A nanobody against BcsD: following the changes one at a time

How do you hold on to a surface that is greasy and acidic at once? That is the problem posed by this site on BcsD, a bacterial protein involved in cellulose synthesis. Its L67, L70, I88, P90, L95 and I131 offer oily surface, while E63, D65, E68 and E71 bring negative charge close by. A binder must bury the first without leaving the second unanswered.

The binder is a nanobody, which reaches its target with three loops, CDR1, CDR2 and CDR3. Residues are numbered sequentially along each chain as shown. The structures and effects below are all computed, not measured: each effect rests on how a structure prediction model scores the interface.

Target, BcsD: MTNPNVDTQTYLAYYTQDHCSPQWQRFLTLMFDELLTQADHEGATGFLRHIGSRLAAEWPLGEYDTLEALERSVNDALRQLDWGWVAIRPQDNHLVIQHYAFPIPSTSETSLEQSFQAVSAVLEGVYSTWINEQGGSEKTPLRCVDTNVTLRSLTFHYGR

Starting nanobody: EVQLVESGGGLVQAGESLRLSCAASGSIRAIYEVGWYRQPPGKQREGVAAILSRGGLEYAESVKGRFAISKANAKNTVYLQMNSLRPEDTAVYYCKVKTLNGDYWGQGTQVTVSS

The two are predicted to dock like this:
Amino acid sequence: MTNPNVDTQTYLAYYTQDHCSPQWQRFLTLMFDELLTQADHEGATGFLRHIGSRLAAEWPLGEYDTLEALERSVNDALRQLDWGWVAIRPQDNHLVIQHYAFPIPSTSETSLEQSFQAVSAVLEGVYSTWINEQGGSEKTPLRCVDTNVTLRSLTFHYGR
Amino acid sequence: EVQLVESGGGLVQAGESLRLSCAASGSIRAIYEVGWYRQPPGKQREGVAAILSRGGLEYAESVKGRFAISKANAKNTVYLQMNSLRPEDTAVYYCKVKTLNGDYWGQGTQVTVSS
Repeated sequence: MTNPNVDTQTYLAYYTQDHCSPQWQRFLTLMFDELLTQADHEGATGFLRHIGSRLAAEWPLGEYDTLEALERSVNDALRQLDWGWVAIRPQDNHLVIQHYAFPIPSTSETSLEQSFQAVSAVLEGVYSTWINEQGGSEKTPLRCVDTNVTLRSLTFHYGR
Repeated sequence: EVQLVESGGGLVQAGESLRLSCAASGSIRAIYEVGWYRQPPGKQREGVAAILSRGGLEYAESVKGRFAISKANAKNTVYLQMNSLRPEDTAVYYCKVKTLNGDYWGQGTQVTVSS
């Protein structure tokens, strides 16, 4: 018979929790907490953006003729990193990058907000670097403009 | 320095057809929309036809059923087939490519439709 302490939602949460290894959760939660509490906010996010840019530089995508092909390449890289997936949509004066299912490290609810801030900065660096491969300008801003804790999603704007 | 080069313009009689072509002089990255615009004499530039992100097609009402936009992926070339031309189609026709990093415009090609 089924274990009375396991319902369907608890069972699914247990398996999806294994998706984010204990080393990832514990080490990065502490690292993000230390960075965000020991340095000023601008210094911490600048450092994290730099880490993201270094990661992307070591994982170059190559150049693509269409935005759809670039999106597929980004998603191939994210799949290999187990970092979820993105949808990229052009708007009139900026590009919207919607990132879903990033494994946000957290050991408590209080660390979750900090980890969203840290991951946002890392991904700003990643996406800036990958976009510059396509001939983009470093002067064009890329910023996280929204986070959704329930969906584990982050929204970035590239452009004005 | 990438340039868009239009070709295929000229003088034709009403009812005839023309096919415009647009090719890039080099590589353009992260394209999400290609299209044709026109500027009739003494009027503002207006959209004519576009291939949108993910392949949807748009046309101005005045050209629906007469004009067809297409592209040849192997040649990185965009076409505008213009059938049943009318004197009011007389304009300078421009190719435009929208990309992640900005828009590119061609220099234009004159299309003149005589009665």

The starting design is the first running best. Begin in CDR2, at R54. Is R54I a good idea or a bad idea for binding?

Prediction: Bad idea; binding drops sharply. In the running best, R54 lies against the target's E68 and forms a salt bridge with E71. The model finds no reliable placement for I54. Isoleucine has no charge to offer E71, which probably matters here. The change is dropped.

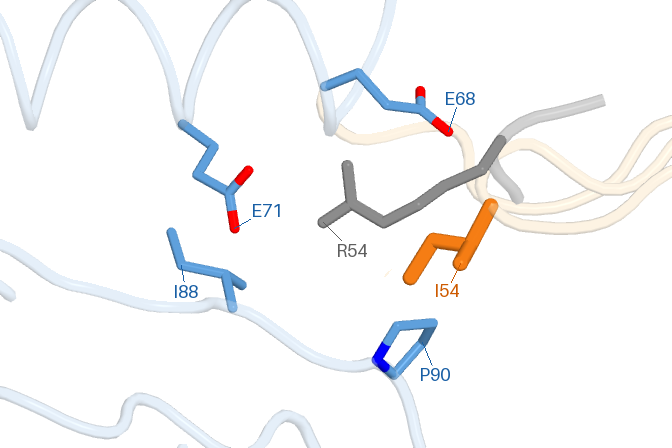
R54I laid onto the earlier design's pose, near the target's E68, E71, I88 and P90, with the old side chain gray, the new one orange and the target's residues blue. These views use one predicted model apiece and draw its polar contacts as dashes; the description keeps to bonds found in a majority of the models.

Now move to CDR3, where N101 sits at the edge of the site. Tag the N101R variant: better, worse or tie?

Prediction: Worse. N101 hydrogen-bonds to the backbone of the target's Q134 and to Y158, and it touches G136. With R101 the pose becomes too uncertain to read. Arginine is much larger than asparagine and charged, so it may be hard to accommodate in this version of the interface. N101 stays.

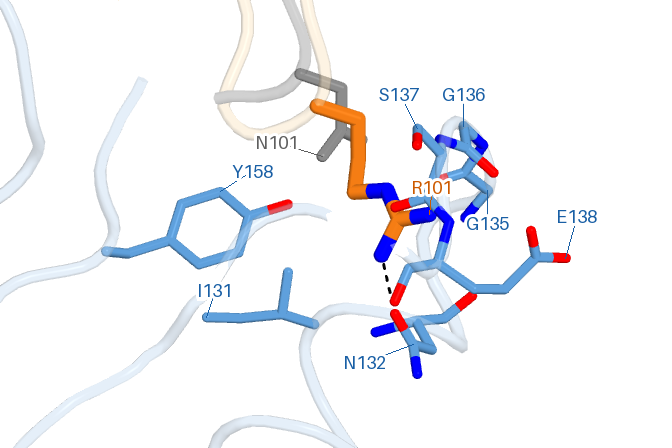
N101R beside the target's Q134 neighbors I131, G135 and G136, and Y158.

Back to CDR2. Is the R54Y variant going to bind the target worse?

Prediction: Yes, worse. R54's contact with E68 and its salt bridge with E71 give way to a tyrosine the model cannot place with confidence. Tyrosine is large, but it is neutral, so bulk alone probably doesn't replace the positive charge. The running best is still the starting design.

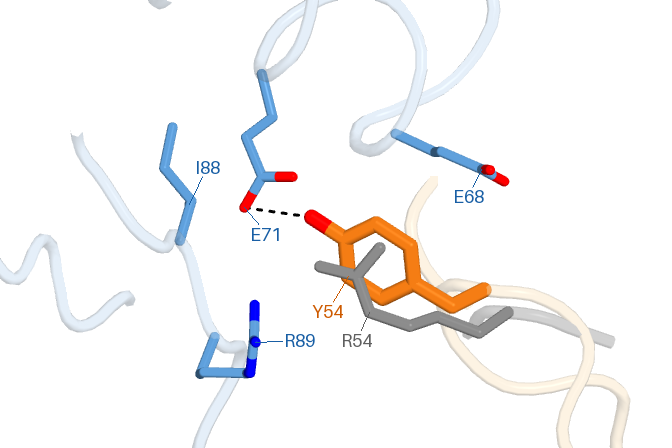
R54Y near the target's E68, E71, I88 and R89.

The next design makes two changes together, R54H in CDR2 and L100F in CDR3. Do they undermine what the running best already does well against the target?

Prediction: Yes, they undermine it, and by a large margin. R54 has its acidic partners, E68 and E71; L100 is buried against the target's L95, I131 and Y158. Neither replacement gets a dependable pose. Histidine carries positive charge less reliably than arginine, which may contribute, but the pair can't be separated. Both are dropped.

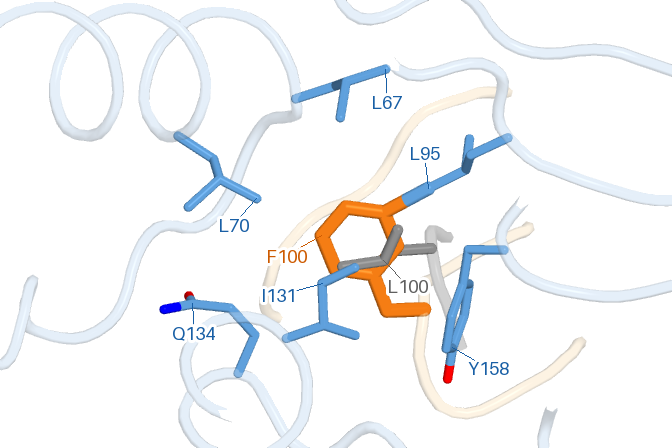
L100F, from the design that also carries R54H, among the target's L95, I131, Q134 and Y158.

Return to position 101 with a small, oily side chain. Sort N101V into one of three bins: stronger binder, weaker binder or no change.

Prediction: No change, or close to it. V101 rests on the target's G135 and G136, while N101's hydrogen bonds to the Q134 backbone and to Y158 disappear. This suggests that those bonds are not decisive in this design. With no predicted gain, the change isn't carried forward.

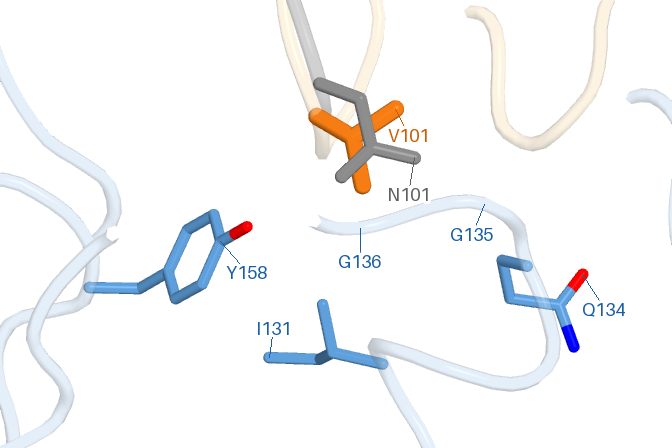
N101V near the target's Q134, G135, G136 and Y158.

What if R54 is cut back to almost nothing? Is binding lost with R54A?

Prediction: Yes, binding declines steeply. Alanine is too short and too neutral to stand in for an arginine that pairs with the target's E71 and covers E68, and the model gives no trustworthy position for it. Losing the charge is again the likeliest reason. R54 stays.

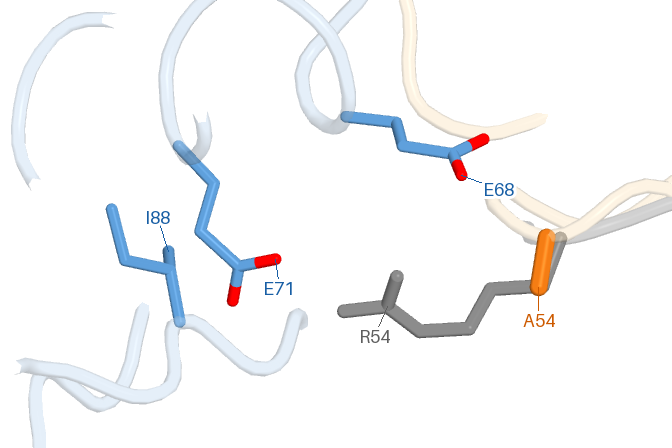
R54A near the target's E68, E71 and I88.

Next door in CDR2 is S53, which makes only slight contact with the target's E68 and P90. Is S53L a good idea or a bad idea?

Prediction: Good idea, affinity rises. L53 settles against L67, E68 and P90, probably because an oily side chain suits this patch better than a small polar one. Elsewhere, N101 picks up a hydrogen bond to the backbone of G136 but loses the one to Y158, and R29 lets go of Q134. The design with L53 becomes the running best.

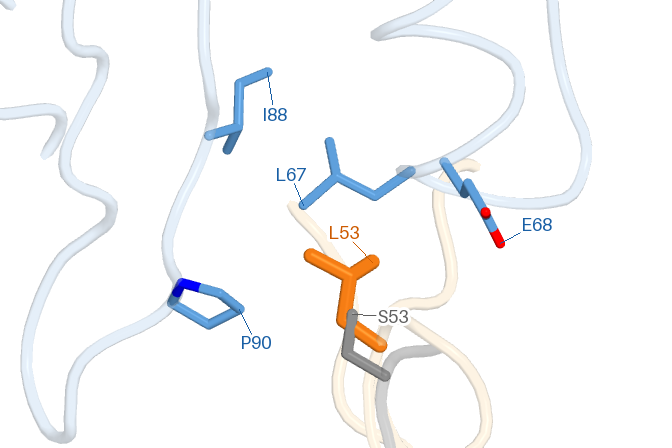
S53L against the target's L67, E68 and P90, with I88 nearby.

Two changes now come together on that design: L53I in CDR2 and N101D in CDR3. Tag the variant: better, worse or tie?

Prediction: Worse. I53 keeps L67 and P90 but loses E68. D101 only grazes the target's G135, G136 and S137, where N101 had hydrogen bonds to the backbone of Q134 and G136. L100 also loses its contact with Q134. Weaker contacts at both sites fit the result, but neither change can be blamed alone. Both are dropped.

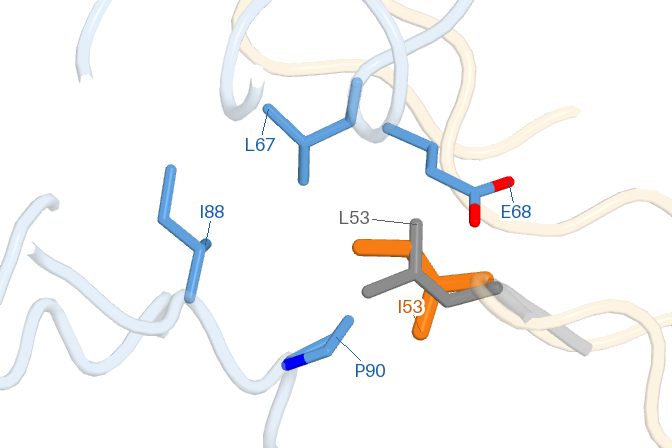
L53I, from the design that also carries N101D, near the target's L67, E68, I88 and P90.

Try the same two positions with larger side chains, L53F and N101R. Is this variant going to bind the target worse?

Prediction: No, better. F53 keeps all of L53's contacts, with L67, E68 and P90, and R101 hydrogen-bonds to the backbone of G135. Y32 loses its contact with L95. Phenylalanine's broad aromatic ring plausibly suits the oily patch, though the gain belongs to the pair. Arginine at 101 looked poor on the starting design, so its effect seems to depend on its surroundings. Both changes are kept.

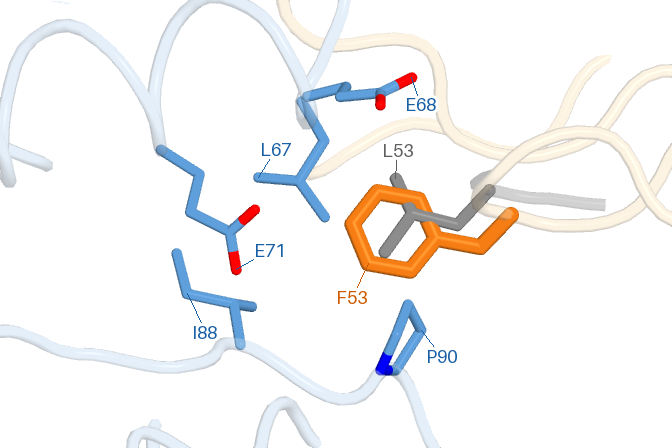
L53F, from the design that also carries N101R, near the target's L67, E68, E71, I88 and P90.

Next come R29F in CDR1 and L100Y in CDR3, made together. Do they undermine what the running best already does well?

Prediction: Yes, they undermine it badly. R29 forms a salt bridge with the target's E63, and L100 is buried among L95, I131, Q134 and Y158. Neither new residue has a pose worth trusting. Phenylalanine can't answer E63's charge, and tyrosine brings a polar group into an oily pocket; either could hurt. The running best is unchanged.

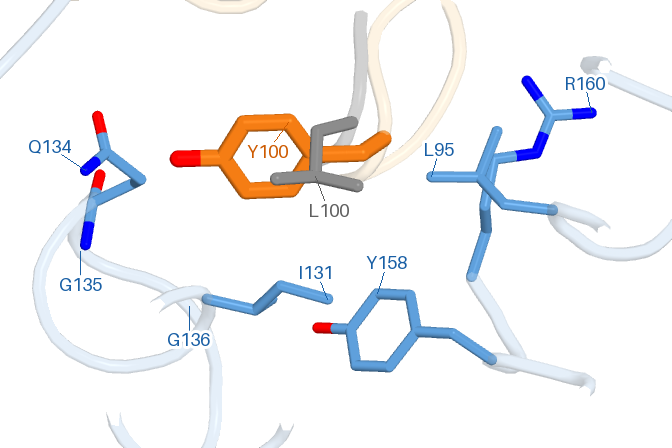
L100Y, from the design that also carries R29F, laid onto the earlier design's pose near the target's L95, I131, Q134 and Y158.

Another pair: Y32L in CDR1 and R54K in CDR2. Stronger binder, weaker binder or no change?

Prediction: Weaker binder, by a wide margin. Y32 covers the target's L67 and P90; R54 holds its salt bridge with E71 and now also hydrogen-bonds to the backbone of I88. The model places neither replacement confidently. Lysine keeps the positive charge, so charge alone doesn't explain the loss, and the pair leaves the cause open. Both are dropped.

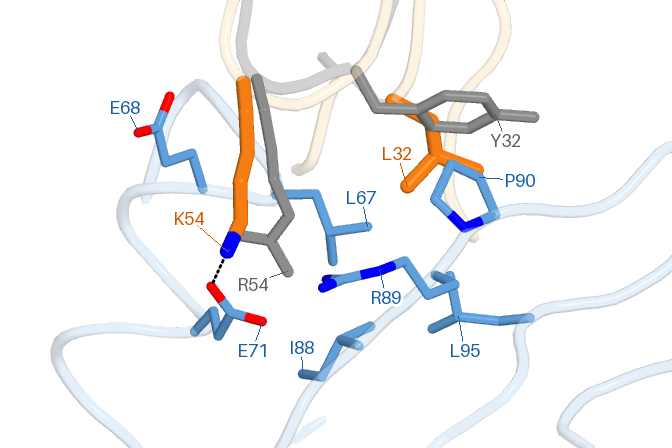
Y32L and R54K near the target's L67, E71, I88 and P90.

Y32L returns, this time with R101T in CDR3. Is binding lost?

Prediction: Yes, binding declines severely. Yet L32 still touches L67 and P90, T101 touches G135 and G136, and L100 even gains L67. What goes missing is R101's hydrogen bond to the backbone of G135, along with tyrosine's aromatic ring. The contacts don't show which matters more. The running best keeps Y32 and R101.

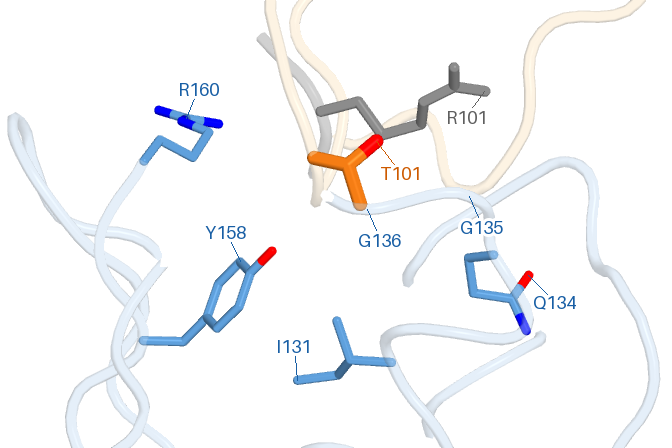
R101T, from the design that also carries Y32L, near the target's Q134, G135, G136 and Y158.

In CDR1, A30 meets the target through its backbone, which hydrogen-bonds to the backbone of Y64 and D65. Is A30R a good idea or a bad idea?

Prediction: Bad idea; binding drops heavily. No confident placement survives for R30. A long, charged side chain where a tiny one sat may well disturb this close backbone pairing. A30 stays.

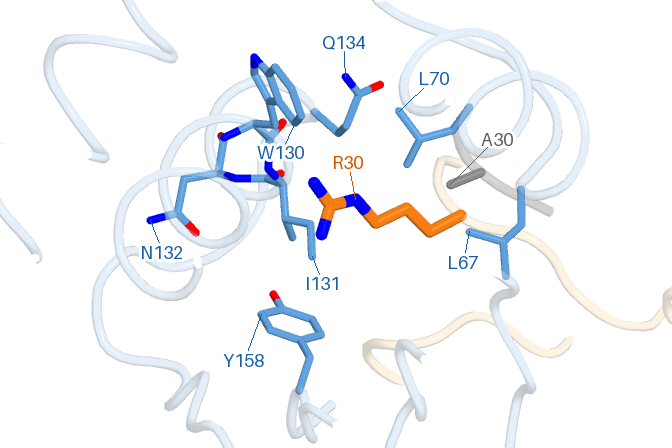
A30R laid onto the earlier design's pose near the target's L67, L70, I131 and Q134.

Now test Y32 on its own. Tag the Y32A variant: better, worse or tie?

Prediction: Worse, and by a lot. A32 still reaches the target's L67 and P90, just as Y32 does, so a list of contacts misses the damage. The likely loss is tyrosine's large aromatic surface, which alanine cannot supply. Y32 stays.

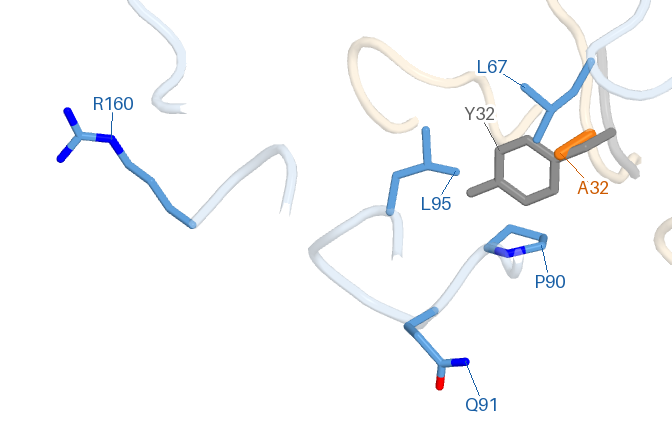
Y32A near the target's L67, P90, Q91 and L95.

Would a longer, polar side chain serve instead? Is the Y32Q variant going to bind the target worse?

Prediction: Yes, far worse. Q32 keeps L67 but loses P90. Two gains elsewhere, F53 touching I88 and K98 hydrogen-bonding to the backbone of Q91, don't make up for it. Glutamine is polar and has no ring, a poor match for an oily patch. The change is dropped.

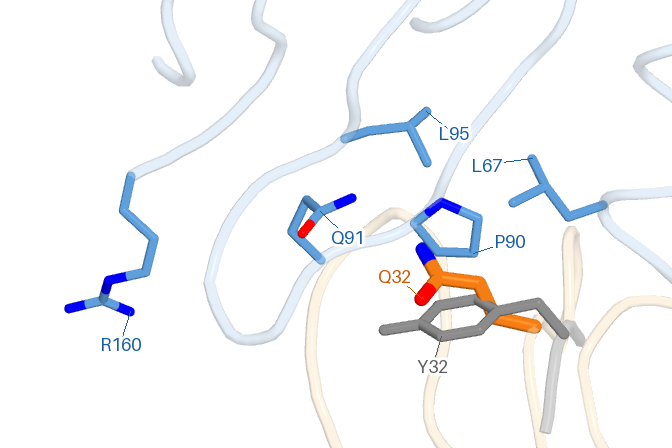
Y32Q near the target's L67, P90, Q91 and L95.

One more pair: I31V in CDR1 and R54T in CDR2. Do they undermine what the running best already does well?

Prediction: Yes, they undermine it severely. I31 pairs backbone to backbone with the target's D65 and L67, while R54 has its salt bridge with E71 and its bond to the I88 backbone. Neither replacement is placed reliably. Threonine lacks arginine's charge, a probable part of the loss, but the share due to I31V is unknown. Both are dropped.

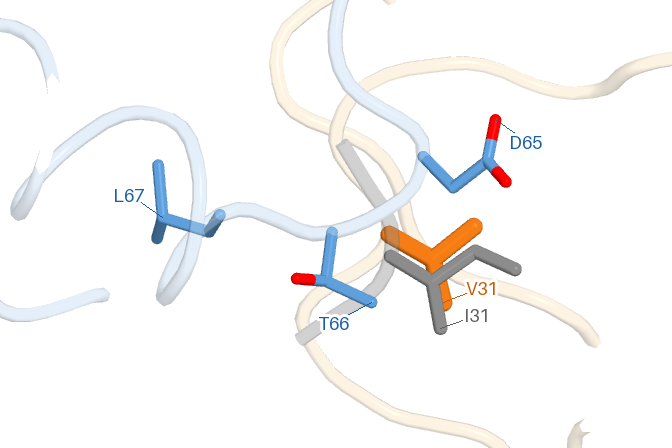
I31V, from the design that also carries R54T, near the target's D65, T66 and L67.

Finally for CDR3, consider T99, which has no steady contact with the target. Sort T99A: stronger binder, weaker binder or no change?

Prediction: Stronger binder. A99 doesn't touch the target steadily either. The one recorded difference is that Y32 regains its contact with L95, which may be part of the story, but the contacts don't really explain the gain. The change is kept.

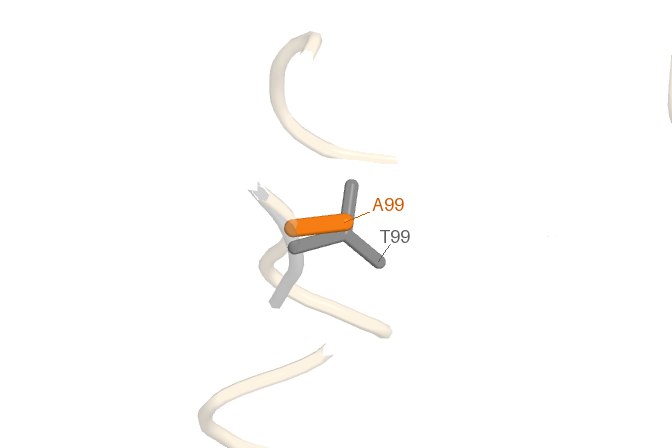
T99A, at a position with no target residue close enough to be drawn.

That last design is the overall best, predicted to bind far better than the starting one. It carries S53F, T99A and N101R.

Final nanobody: EVQLVESGGGLVQAGESLRLSCAASGSIRAIYEVGWYRQPPGKQREGVAAILFRGGLEYAESVKGRFAISKANAKNTVYLQMNSLRPEDTAVYYCKVKALRGDYWGQGTQVTVSS

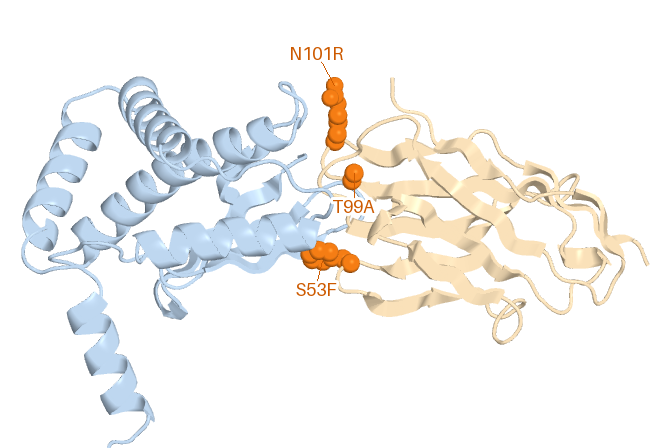
The whole final complex, with the target pale blue, the binder pale orange and the side chains that differ from the start shown as orange spheres.

What does this target want from a binder? The predictions favor oily and aromatic side chains over its greasy surface, and positive charge facing its acids.

In CDR1, they favor tyrosine at 32, over L67, P90 and L95: alanine and glutamine each fail alone, and leucine fails only in company. A30 and I31 pair with the target through their backbones; a small residue looks safest at 30, while valine at 31 was never tested alone. R29 suits E63, though its one replacement came with another change.

In CDR2, they favor a large oily residue at 53, against L67, E68 and P90. Leucine clearly improves on serine; phenylalanine's further gain came alongside R101. Arginine at 54 looks close to essential, since isoleucine, tyrosine and alanine each lose on their own. Lysine and histidine remain unsettled, having been tried only in pairs.

In CDR3, L100 fills the pocket formed by L95, I131, Q134 and Y158, and is best left alone, although its aromatic replacements were never isolated. Position 101 depends on context: valine is neutral and arginine loses on the starting design, yet arginine belongs to the best one. Alanine at 99 helps for reasons the contacts leave unclear.

Above all, the predictions advise against removing the charge at 54, trading away the ring at 32, or putting bulk at 30.